# Substitutions at a Modelled Nanobody Interface with Cas2

The target is the CRISPR-associated endoribonuclease Cas2 of Propionibacterium freudenreichii: MSRRDSHCFLIAYDVPDDRRRTRLATVLKGYGERVQYSVFMVDCPPSHLLVLRHDLTDAMDIDEDSVVICDLGMSTSADAQRITWLGGQRYQSGGRSIII

The starting binder is a nanobody (VHH) of 125 residues: EVQLVESGGGLVQPGGSLRLSCAASGFTISDSLMSWVRQAPGKGLEWIGRIELGGKRKYNPSLKSLVTISRDNSKNTLYLQMNSLRAEDTATYYCAKSDDLFVVPGNRLRGLAYWGQGTTVTVSS

Modelled complex:
Amino acid sequence: MSRRDSHCFLIAYDVPDDRRRTRLATVLKGYGERVQYSVFMVDCPPSHLLVLRHDLTDAMDIDEDSVVICDLGMSTSADAQRITWLGGQRYQSGGRSIII
Amino acid sequence: EVQLVESGGGLVQPGGSLRLSCAASGFTISDSLMSWVRQAPGKGLEWIGRIELGGKRKYNPSLKSLVTISRDNSKNTLYLQMNSLRAEDTATYYCAKSDDLFVVPGNRLRGLAYWGQGTTVTVSS
């Protein structure tokens, strides 16, 4: 297992049910950082993403819920810097301000 | 390349049982949403059910008591067990693979990107 295999993934979801939405967010917090109310960023190898995909499908109702996973490329490449933030505040966790 | 090959169709008497197989190649079936769909002669497509990555199964409510979906990951093969068959179950049966986990809610047939050729089941005395 090598960190040079890691990719940066943007994961967004739309889950109408409160209980499933909370469960799905809990899964994602185990893998990465929340960047918007329903958007996470995850740095992991593709093999770990496969485990995350299994966890997400177990937590969601595929007929009612939507999850989008976007591969932004290798975490060590310039692709990880393709994100531009607009606006005054960003949703943050891990010891920084959270604006909710 | 993704390939799906259904087998096990044929003639069966009313009240009988039949197990259909779908041999998959080019991908690992436990990493995809896999579905069974049927089409009776002269009718539209009817979704039967699916098996999800973790093994959770979902069925068309009108068929739930008659069908069971399973898979054998060591053989990369999907199965459809059908029981108490009636003439109205006469159809071509397809297995299908979704393209990705990028799922748009709604129609259960949406996003089924790869299909087998189908296997025909005829229920007749």

The site on the target comprises a helical face (L49, L50, R53, H54 and T57), a loop of mixed hydrophobic and acidic character (M60, D61, I62, D63 and D65) and a strand (S66, V67, V68 and I69). Both chains are numbered sequentially, without an antibody numbering scheme. All structures and binding changes described here are computed, and none has been measured.

Each round makes one or more substitutions in the reference, meaning the best design so far. The first reference is the starting nanobody, which the model cannot place reliably on the target.

## Round 1: E52I

Adding E52I to the binder should make its predicted binding weaker. The substitution replaces a carboxylate in CDR2 with a branched hydrocarbon. Neither design has a dependable placement, so no particular contact explains the decline, and E52 is retained.

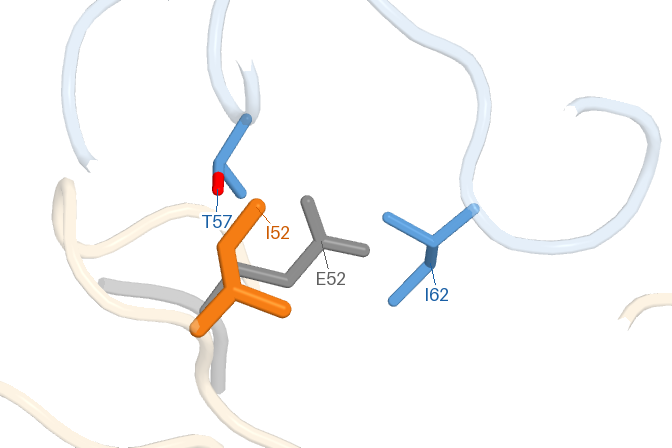
The binder's E52I substitution is shown with target T57 and I62, with the old side chain in gray, the new one in orange and the target residues in blue. Each close-up shows one of several predicted models, with close polar atoms joined by dashes; the text follows the consensus of the predictions, so the two can differ.

## Round 2: D31F, K58D, P105R and G106H

The predicted affinity conferred by D31F, K58D, P105R and G106H trails that of the reference. The set removes a charge from CDR1, reverses one in CDR2 and replaces a proline and glycine that may shape CDR3. The binding geometry remains uncertain, the effects cannot be separated, and all four substitutions are dropped.

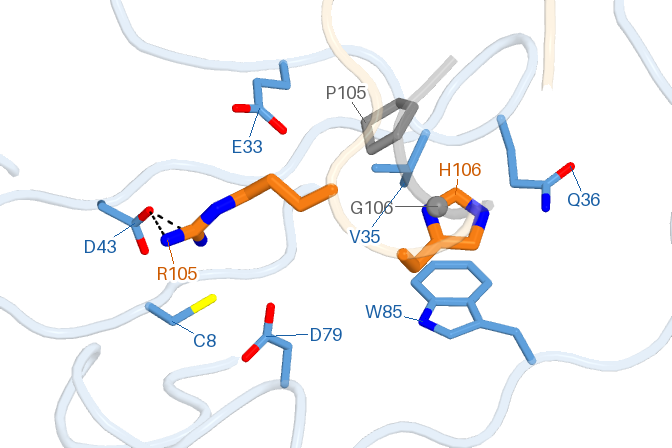
P105R and G106H are shown with target residues including E33, Q36, D43 and W85, with the old binder laid onto the new pose.

## Round 3: K58H and F102W

Given K58H and F102W, the model expects diminished binding. Histidine largely removes a positive charge from CDR2, while tryptophan enlarges an aromatic side chain in CDR3. Without a trustworthy structure of the complex, neither can be singled out, and the reference stands.

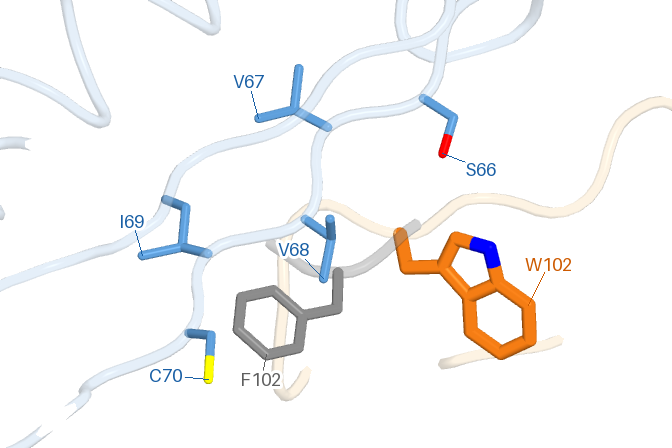
F102W is shown beside target residues S66 to C70.

## Round 4: L33I, E52D, L53M and F102T

With L33I, E52D, L53M and F102T, the binder's modelled engagement with the target likely fades. The first three substitutions keep their chemical class but alter shape or reach, and the last exchanges an aromatic ring for a small polar group. There are no reliable contacts to interpret, and the set is discarded.

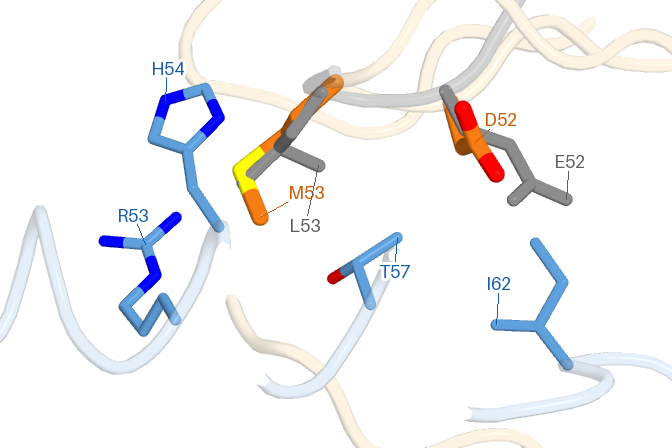
L53M and E52D are shown with target R53, H54, T57 and I62.

## Round 5: V104S

V104S is predicted to have little or no effect on binding. The variant can nevertheless be placed on the target, with its CDR3 serine grazing target I62, D65 and S66. Such marginal contact may contribute too little to matter. The starting design remains the reference.

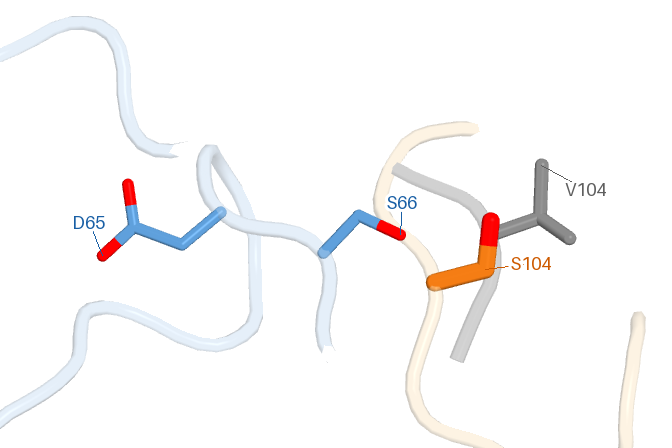
V104S is shown with target D65 and S66.

## Round 6: S30Y and K56Q

As far as predicted binding goes, the pairing of S30Y and K56Q is detrimental. It adds a large aromatic group to CDR1 and removes a positive charge from CDR2. The orientation on the target is unresolved both before and after, so the cause is unknown, and neither substitution is kept.

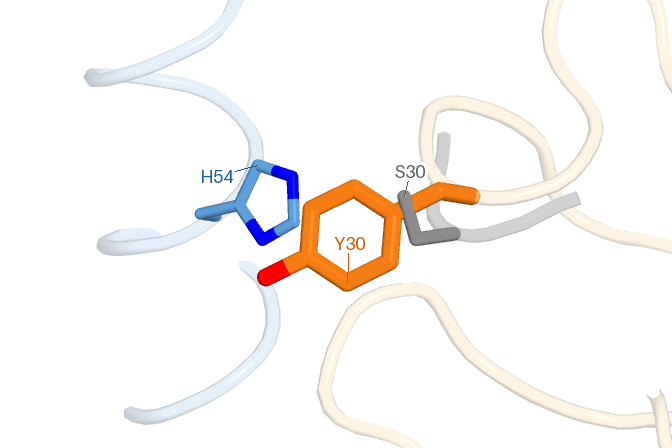
S30Y is shown with target H54.

## Round 7: S30R, F102I, V103I and P105G

Adding S30R, F102I, V103I and P105G should make predicted binding tighter. The previously unplaced binder now has a defined position, with CDR3 lying along the target's strand and loop. Binder I102 rests against target V68, while I103 meets target M60 and I62 and forms a main-chain hydrogen bond with V67. Binder G105 makes another with target D65, and R30 in CDR1 only brushes target H54.

A plausible reading is that the isoleucines, which favor extended backbones, suit both strand pairing and the hydrophobic surface, while glycine frees the loop from proline's constraint. No single substitution can be credited, and all four enter the new reference.

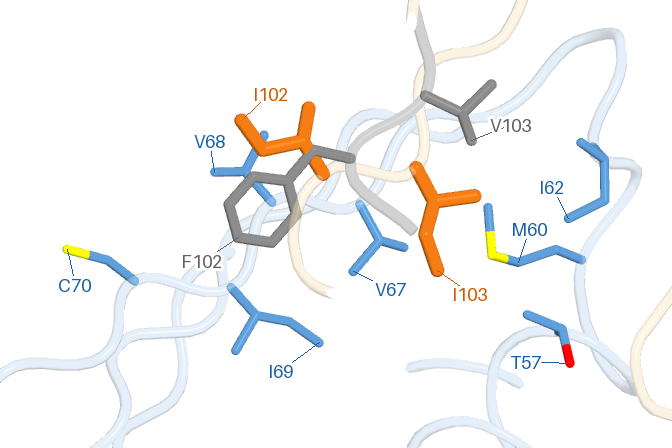
V103I and F102I are shown with target residues including M60, I62, V67 and V68.

## Round 8: K58G, D100R, I102T and R108T

The computed affinity conferred by K58G, D100R, I102T and R108T falls far below that of the reference. In the reference, binder K58 (CDR2) and R108 (CDR3) form salt bridges with target D63. Binder D100 holds target R53 through a salt bridge, packing and a hydrogen bond involving the backbone, and I102 covers target V68.

The variant removes both positive charges, puts an arginine where it would face R53, and makes position 102 smaller and more polar. Any of these could explain why it loses its defined placement. It is discarded.

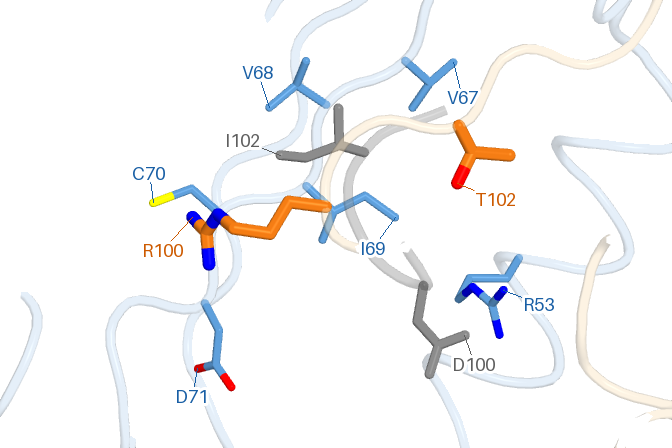
D100R and I102T are shown with target residues including R53, V68 and I69, with the variant laid onto the earlier design's pose.

## Round 9: D100I and G106V

Given D100I and G106V, both in CDR3, the model expects greatly diminished binding. Isoleucine cannot reproduce the salt bridge between binder D100 and target R53. Binder G106 shares a main-chain hydrogen bond with target D63, possibly in a conformation that valine tolerates poorly. Either loss could account for the now uncertain complex, and the reference is unchanged.

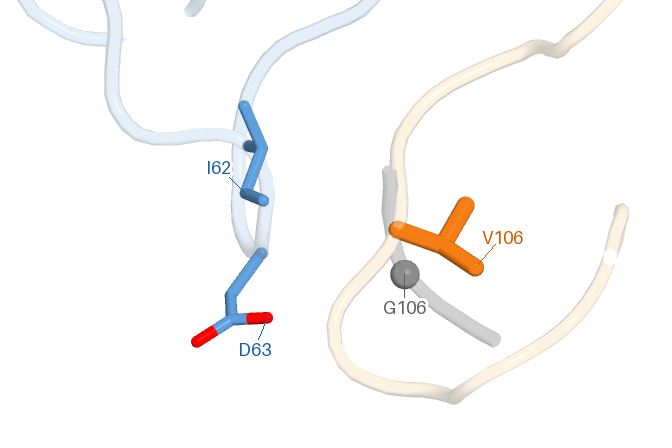
G106V is shown with target I62 and D63.

## Round 10: L101P

The L101P variant's modelled engagement with the target likely fades sharply. In the reference, this CDR3 leucine lies against target I69, and their backbones share a hydrogen bond. The variant has no reliable placement. Proline lacks an amide hydrogen, restricts the backbone and has less reach than leucine, so it probably disrupts strand pairing and packing together. L101 is retained.

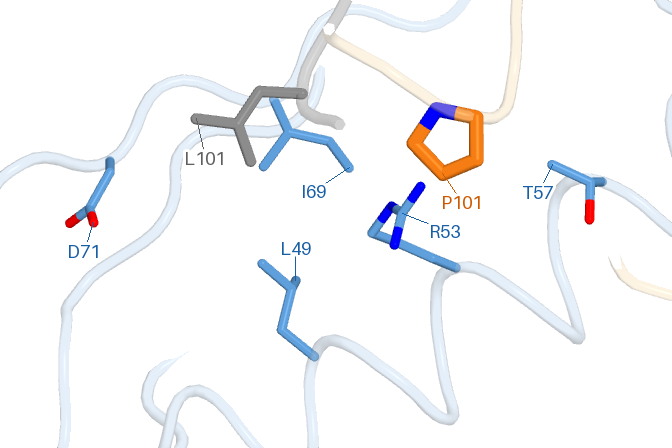
L101P is shown with target residues including L49, R53 and I69, with the variant laid onto the earlier design's pose.

## Round 11: R110E

R110E is predicted to improve binding. Neither arginine nor glutamate at this CDR3 position keeps a consistent contact with the target, so the contacts do not explain the gain. An indirect effect of the charge reversal on loop conformation is possible. R110E is carried forward in the new reference.

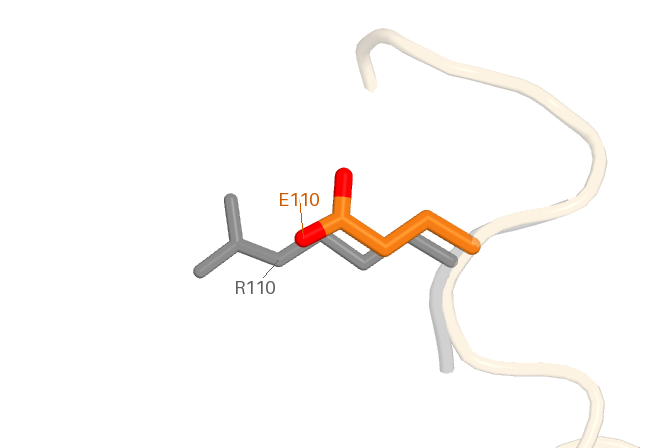
R110E is shown with no target residue near enough to be drawn.

## Round 12: L33I, L101N, V104T and R108K

For predicted binding, the combination of L33I, L101N, V104T and R108K is strongly detrimental. In the reference, binder L33 in CDR1 contacts target I62, L101 engages target I69, and R108 pairs with target D63. Binder V104 only skims the target.

The variant can no longer be positioned with confidence. Polar asparagine seems a poor partner for I69, but the altered branching at 33 or the shorter cation at 108 could also contribute. None of the four is kept.

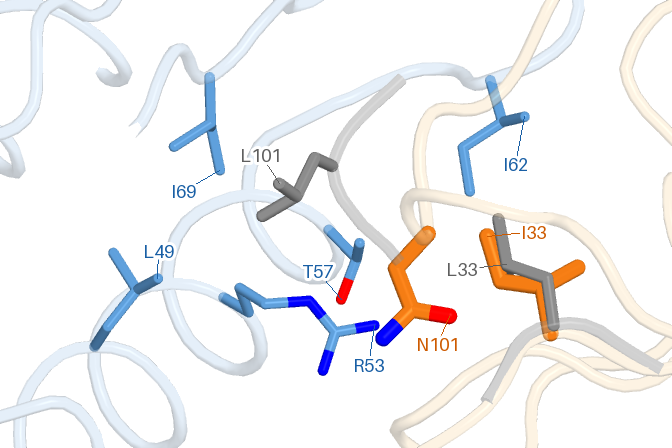
L101N and L33I are shown with target residues including L49, I62 and I69, with the variant laid onto the earlier design's pose.

## Round 13: K58R and L101I

Adding K58R and L101I should weaken predicted binding. Arginine at binder position 58 preserves the salt bridge with target D63. Isoleucine at 101 preserves the main-chain hydrogen bond with target I69 but loses leucine's packing against it, perhaps because it branches closer to the backbone. That loss is the more visible explanation, although K58R cannot be excluded. The reference stands.

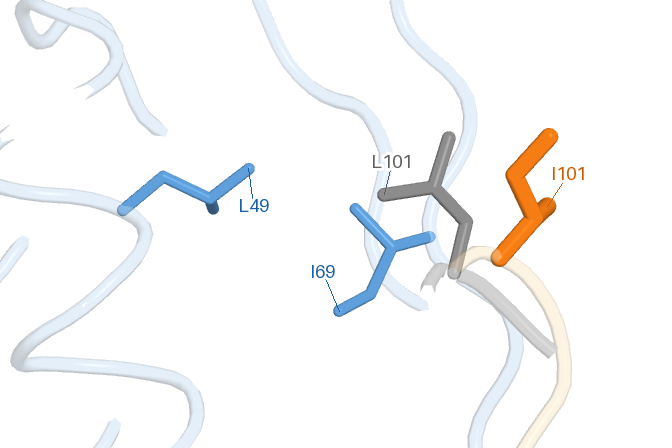
L101I is shown with target L49 and I69.

## Round 14: L101M

The predicted affinity conferred by L101M roughly equals that of the reference. Methionine keeps both the packing and the backbone hydrogen bond with target I69, and it also reaches target L49. The cost of ordering a more flexible side chain may offset the added contact. The reference keeps its leucine.

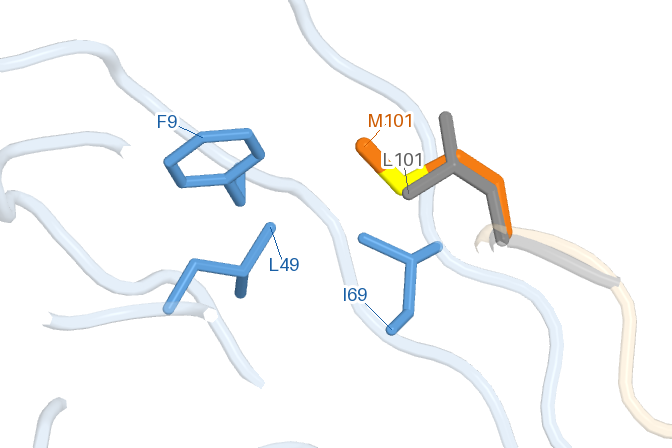
L101M is shown with target F9, L49 and I69.

## Round 15: L101M and V104S

Given L101M and V104S together, the model expects improved binding. Binder M101 again spans target L49 and I69 with the backbone hydrogen bond intact. Where V104 only grazes target I62, D65 and S66, the smaller S104 settles against S66, and the neighboring binder residue I103 gains packing with target V67.

Each substitution is about neutral alone, L101M in this same reference and V104S in the starting design. Serine may let CDR3 sit closer to the strand, but whether the benefit requires M101 or only the earlier substitutions is untested. Both enter the new reference.

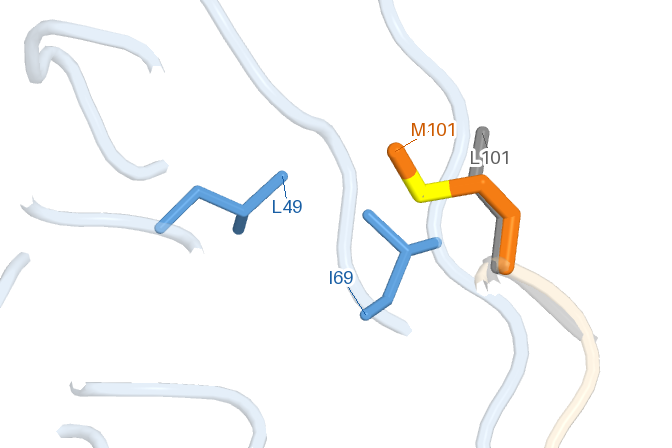
The L101M substitution is shown beside target L49 and I69.

## Round 16: R30S, R50H, M101I and R108H

With R30S, R50H, M101I and R108H, modelled engagement with the target likely falls steeply. In the reference, binder R30 lies against target H54, R50 in CDR2 contacts target I62, and both R50 and R108 form salt bridges with target D63. Binder M101 engages target L49 and I69.

The variant has no dependable placement. Histidine, being shorter than arginine and mostly uncharged, is unlikely to sustain the salt bridges, and the other two substitutions may give up packing. Their shares cannot be separated, and the set is discarded.

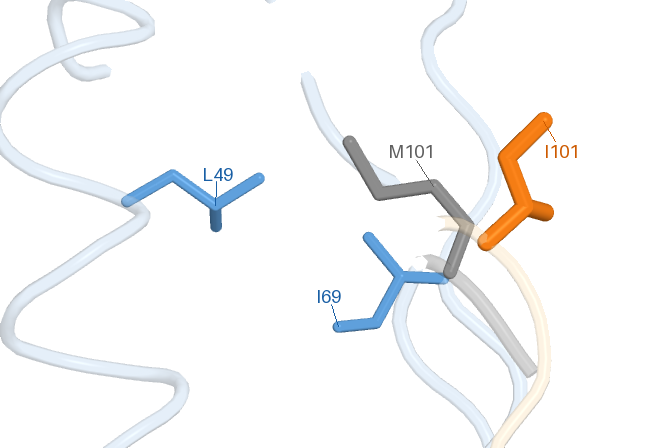
M101I is shown with target L49 and I69.

## The resulting design

The best design is the reference established in round 15, which carries S30R, L101M, F102I, V103I, V104S, P105G and R110E. It is predicted to bind far better than the starting nanobody, although confidence in its modelled interface is only moderate.

Its sequence is: EVQLVESGGGLVQPGGSLRLSCAASGFTIRDSLMSWVRQAPGKGLEWIGRIELGGKRKYNPSLKSLVTISRDNSKNTLYLQMNSLRAEDTATYYCAKSDDMIISGGNRLEGLAYWGQGTTVTVSS

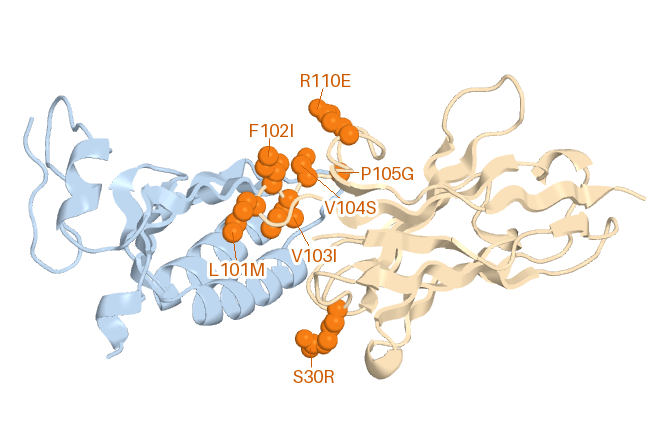
The whole final complex is shown with the target in pale blue, the binder in pale orange and the side chains that differ from the start as orange spheres.

## What the target asks of a binder

The predictions favor a CDR3 that pairs its backbone with the target's strand, joining binder 101 to target I69 and binder 103 to target V67. Leucine or methionine suits position 101, where each packs against I69. Isoleucine at 103 covers target T57, M60, I62 and V67. The favored loop also has isoleucine at 102 and small residues from 104 to 106, with S104 against target S66 and the G105 backbone bonded, in the final model, to target I62. Glutamate is preferred to arginine at 110, for reasons the contacts do not reveal.

Around this loop, the predictions favor complementary charges: an acid at binder 100 for target R53, and long basic side chains at 50, 58 and 108 for target D63. Binder L33, R50 and E52 gather around target I62, while binder R30, D31 and L53 cover the target helix near H54. These roles rest mostly on modelled contacts and grouped substitutions, so they are individually less certain.

The clearest thing to avoid is proline at 101. Designs with asparagine or isoleucine there also fare worse in the predictions, as do those that remove the charged partners of target R53 and D63, though always alongside other substitutions.